The nanobody covers a surface of a bacterial DUF6881 domain-containing protein built mainly from strands and loops, where hydrophobic and charged side chains lie close together. Every structure and outcome here is computed, and none rests on a binding measurement.

Target sequence: MSRRTYIMVDHVHCHGDMPVRICSELDENRYELRKVEVFRDGSIGYAYDDIEAGPTGLGKLPVPPLEEIAQDPYEIFFPKEITQEEFEQIWKEIVEGAR

Starting nanobody: QVQLQESGGGLVQAGGSLRLSCTTSGFISSVRFISWFRQAPGEEREFVGAILNGFSGFDYADSVKGRFTISRDNAKNTFYLQMNSLKTEDTAVYYCAAGSTSHYDRVESAKYWGQGTQVTVSS

Numbering is sequential along each chain. Each design is compared with the parent, the best design so far. The starting nanobody has no reliable modelled position on the target, so its contacts are unknown.

## Design 1

What does S29L+R32E, adding a hydrophobic side chain and reversing a charge in CDR1, do to the starting nanobody?

It ranks worse. The binding mode stays uncertain, so contacts cannot explain why.

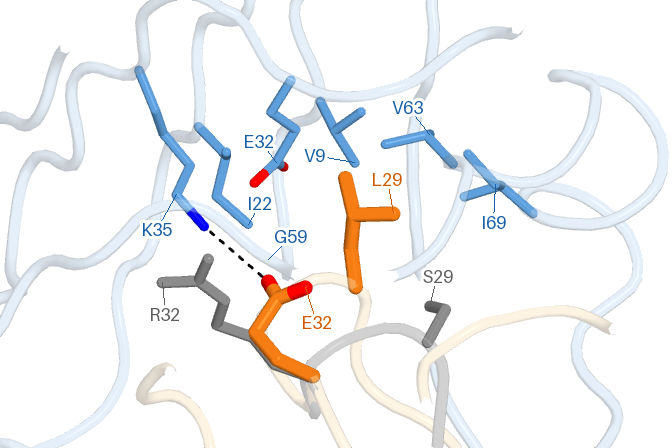
S29L+R32E, with the parent overlaid on the new pose, old side chains gray, new ones orange and target residues, including I22, K35 and V63, blue. These views use one predicted model apiece and draw its polar contacts as dashes; only those that persist from model to model count as bonds in the text.

## Design 2

How does V31I+F55M fare, enlarging a CDR1 valine and replacing a CDR2 ring with a flexible chain?

The pair scores below the parent, again without a dependable pose.

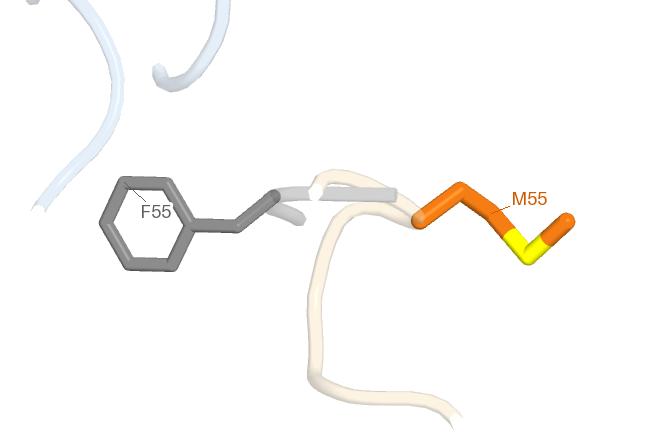
F55M, with the parent overlaid on the new pose and no target residue nearby.

## Design 3

In CDR3, D105E+R106I lengthens an acid and removes a positive charge. What follows?

Predicted affinity is lower, with no trustworthy interface to interpret.

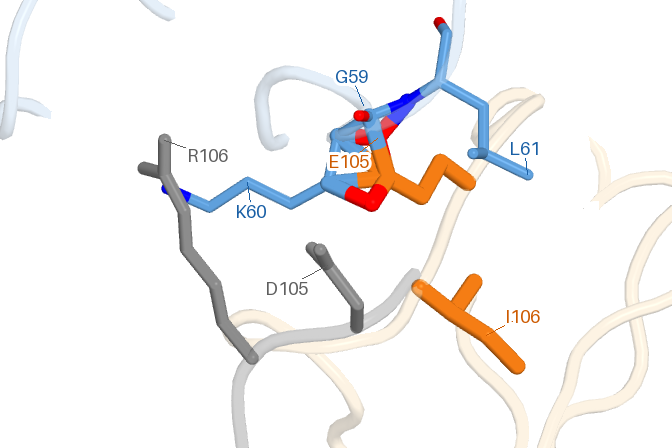
D105E+R106I near target G59, K60 and L61, with the parent overlaid.

## Design 4

What if CDR3 gains a positive charge and loses a ring through S102R+Y104S?

The design is a poorer predicted binder, and its placement remains unresolved.

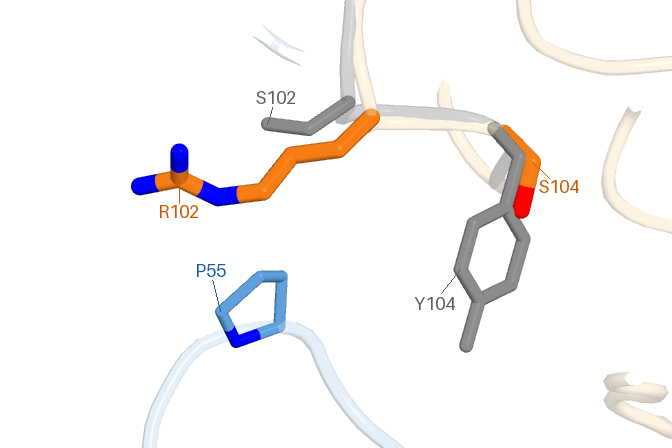
S102R+Y104S near target P55, with the parent overlaid.

## Design 5

N53Y+S100R adds bulk to CDR2 and CDR3. How does it compare?

By the model, it is less likely to bind. Either edit could be responsible.

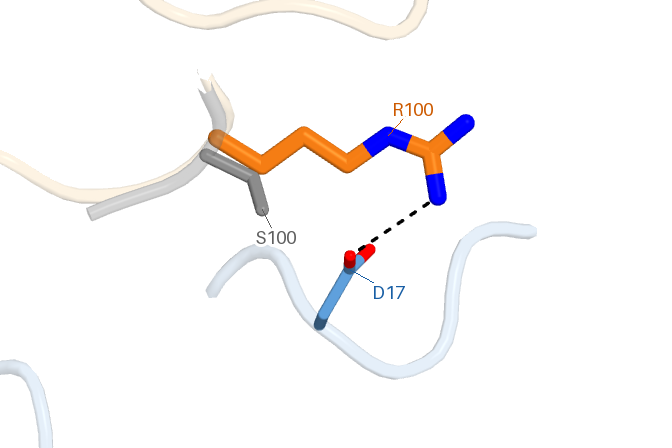
S100R near target D17.

## Design 6

What happens when F27W+S56P enlarges a CDR1 ring and restricts the CDR2 backbone?

The ranking hardly moves. No clear pose emerges, and neither edit is kept.

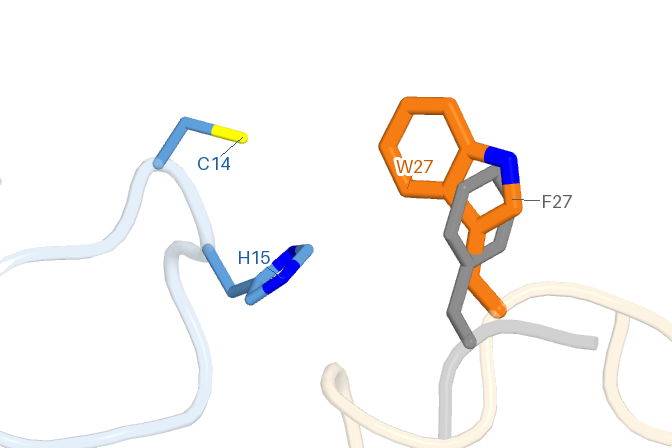
F27W near target C14 and H15.

## Design 7

S29T+N53E adds a methyl group to CDR1 and an acid to CDR2. Where does it rank?

It ranks worse than the parent, with no reliable contacts to suggest a cause.

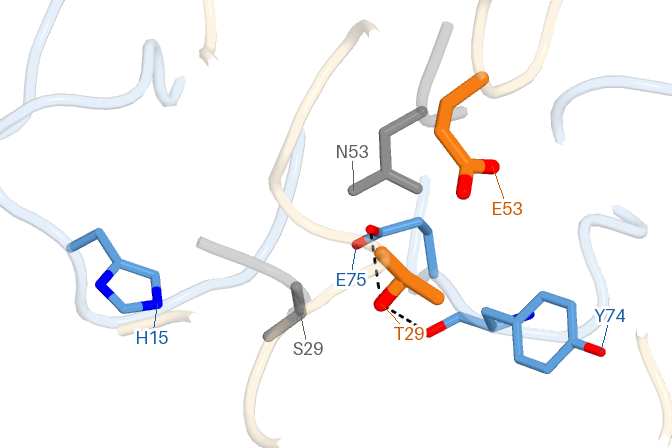
S29T+N53E near target H15, Y74 and E75.

## Design 8

What is the effect of F55I alone, trading the CDR2 ring for a branched hydrophobic side chain?

Predicted affinity falls. The pose is still uncertain, but hydrophobicity alone seems not to replace the ring.

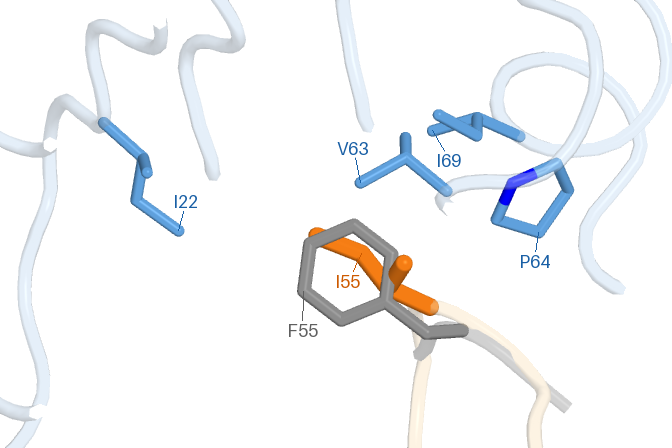
F55I near target I22, V63, P64 and I69.

## Design 9

G54L+F55Y gives a CDR2 glycine a side chain and the neighbouring ring a hydroxyl. What results?

The design ranks far better and becomes the parent. The nanobody now has a well-defined pose: its L54 rests against target I22 and F77, and its Y55 against target V9, V63, P64, I69 and F77. Covering this hydrophobic patch probably drives the gain, though this comparison cannot divide the credit.

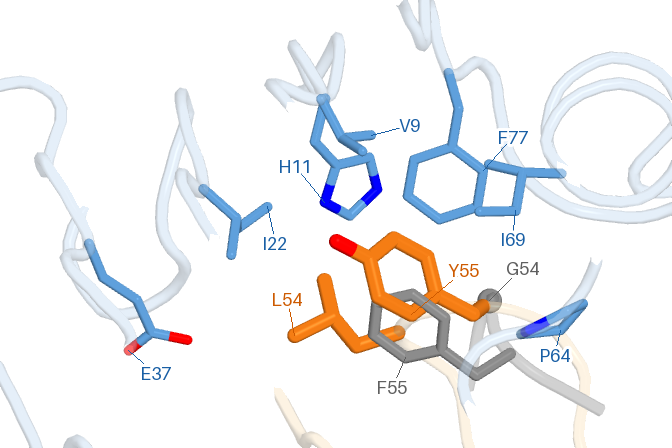
G54L+F55Y among target residues including V9, I22, P64, I69 and F77.

## Design 10

Binder R32 lies against target M18 and P19 and forms a salt bridge with E37, close to the like-charged K35. Binder S100 grazes target D17 and P55. What does R32K+S100I do?

It scores below the parent. K32 keeps target M18 and the bridge but loses P19, while I100 presses against target D17. Lysine may fill the site less well, or isoleucine may be a poor neighbour for an acid.

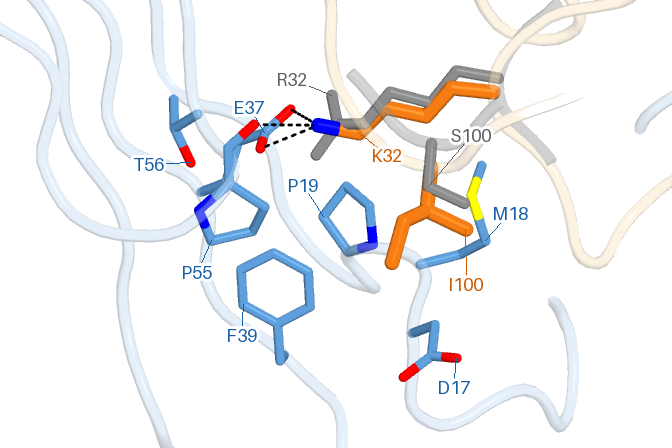
R32K+S100I near target D17, M18, P19, E37 and P55.

## Design 11

R32I+L52F replaces the arginine paired with target E37 and enlarges a CDR2 leucine that brushes target L61. How does it fare?

Predicted affinity is far lower, and the model no longer places the nanobody reliably. Losing the salt bridge is a plausible cause, as is crowding by the new ring.

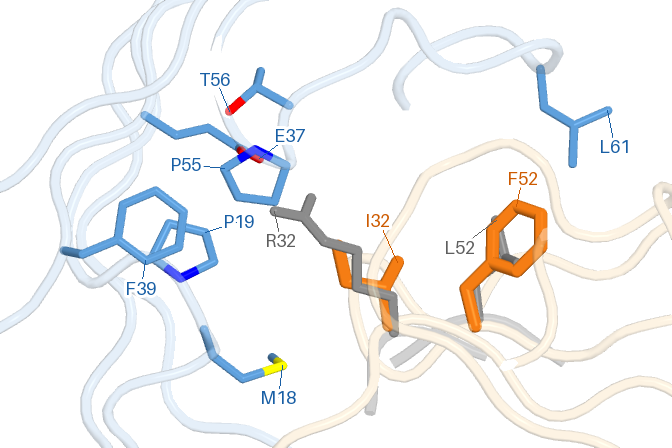
R32I+L52F near target M18, P19, E37, F39 and L61.

## Design 12

Binder S30 in CDR1 contacts target H15, and binder D105 forms a salt bridge with target K60. What comes of S30V+D105G?

The result is a far poorer predicted binder with no settled pose. Glycine removes the charge and may loosen CDR3, although valine could also fit badly.

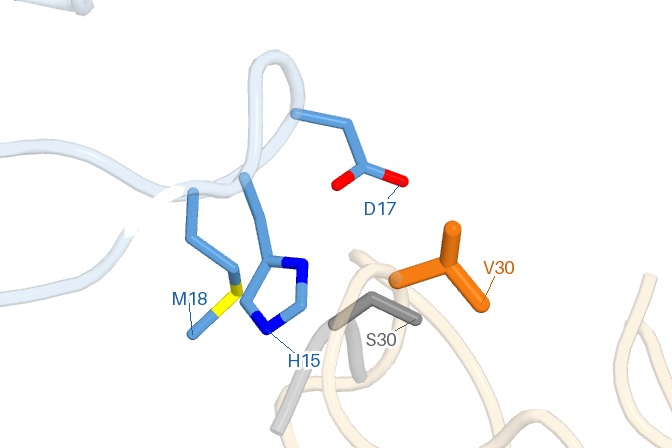
S30V near target H15, D17 and M18, with the variant overlaid on the parent's pose.

## Design 13

Binder L54 sits against target I22 and F77. What if L54S makes it small and polar?

The design ranks worse. Serine only skims those residues, suggesting that leucine contributes in its own right by burying hydrophobic surface.

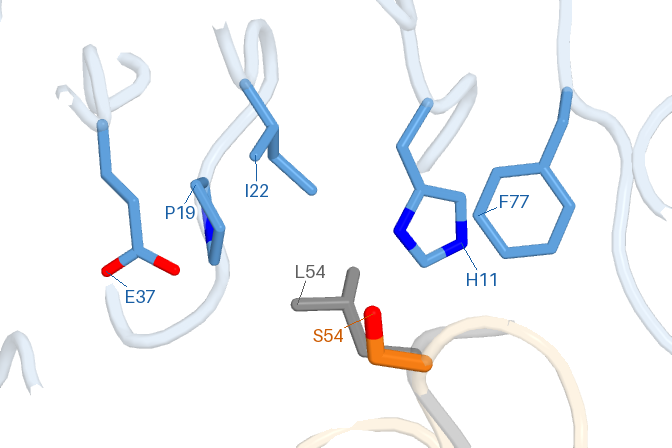
L54S near target H11, P19, I22 and F77.

## Design 14

Binder S100 makes glancing contact with target D17 and P55. How does S100T compare?

It scores about level with the parent and is not kept. Threonine touches the same residues just as lightly, so its methyl group apparently adds little.

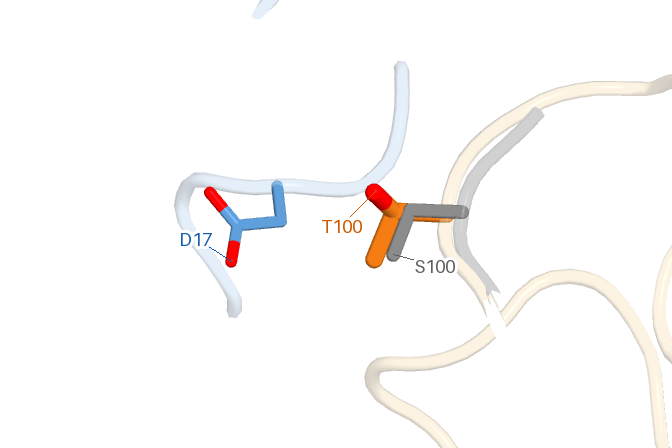
S100T near target D17.

## Design 15

Binder N53 just reaches target E75 and F77, while binder S102 lies against target G57. What does N53S+S102P bring?

By the model, the design is more likely to bind, and both edits carry forward. S53 keeps the faint contacts and adds one with target M18, while P102 stays against target G57. These contacts explain little. Proline may steady CDR3, or the smaller serine may help CDR2 settle.

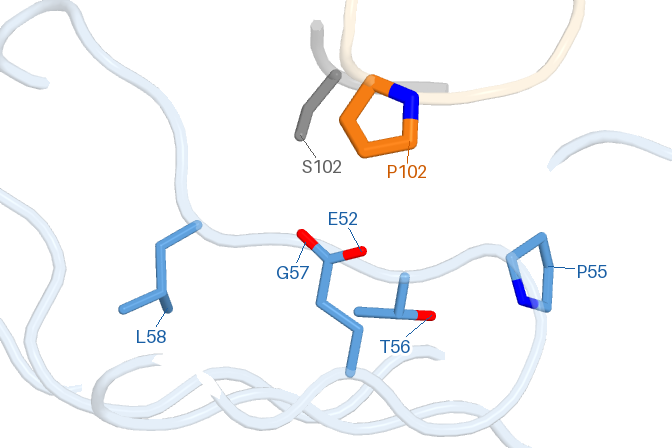
S102P near target E52, P55, T56, G57 and L58.

## Design 16

Binder S56 forms a hydrogen bond with target D72. What happens when S56L substitutes a larger, nonpolar side chain?

Predicted affinity is higher, and the edit is kept. L56 gives up the hydrogen bond and nestles against target P73 and Y74, while binder L54 gains contact with target H11 and P19. Covering these rings probably outweighs a bond that water can also supply.

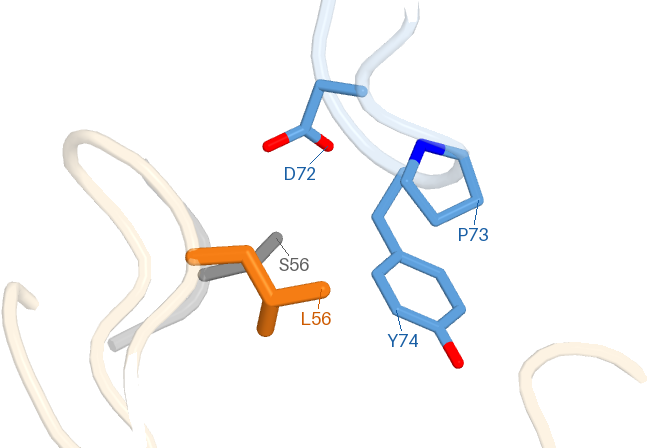
S56L near target D72, P73 and Y74.

## What the target wants

The best design overall is design 16, which carries N53S+G54L+F55Y+S56L+S102P and ranks far better than the start.

Its sequence: QVQLQESGGGLVQAGGSLRLSCTTSGFISSVRFISWFRQAPGEEREFVGAILSLYLGFDYADSVKGRFTISRDNAKNTFYLQMNSLKTEDTAVYYCAAGSTPHYDRVESAKYWGQGTQVTVSS

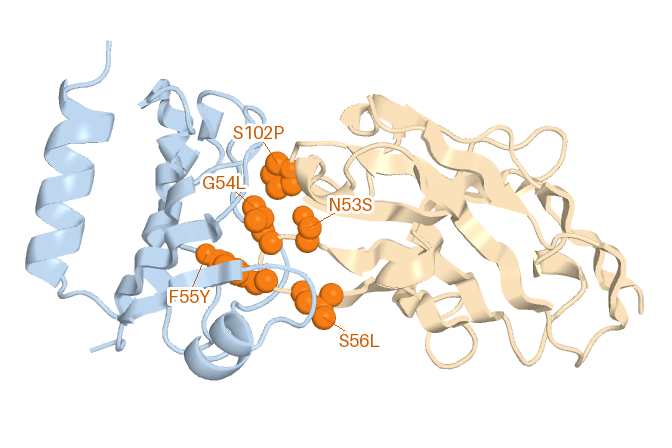
The whole final complex, with the target pale blue, the binder pale orange and side chains that differ from the start as orange spheres.

The predictions favor a hydrophobic CDR2 tip. Binder L54 covers target H11, M18, P19, I22 and F77. The aromatic Y55 beside it spans target V9, I22, V63, P64, I69 and F77. Binder L56 reaches target P73 and Y74, and the nanobody's framework residues R72 and N74 also meet that tyrosine.

Around this core, they favor keeping complementary charges: binder R32 opposite target E37, and binder D105 opposite target K60. The evidence for both comes from paired edits, as it does for serine at binder position 53 and proline at 102. Binder F27 and S30 rest on target H15, and binder H103 forms a hydrogen bond with target E52. Binder position 100 accepts either serine or threonine.

The model disfavors shrinking binder L54 to serine or replacing the ring at 55 with a non-aromatic chain. Removing either salt bridge also looks risky, since each of the two largest predicted losses includes such an edit.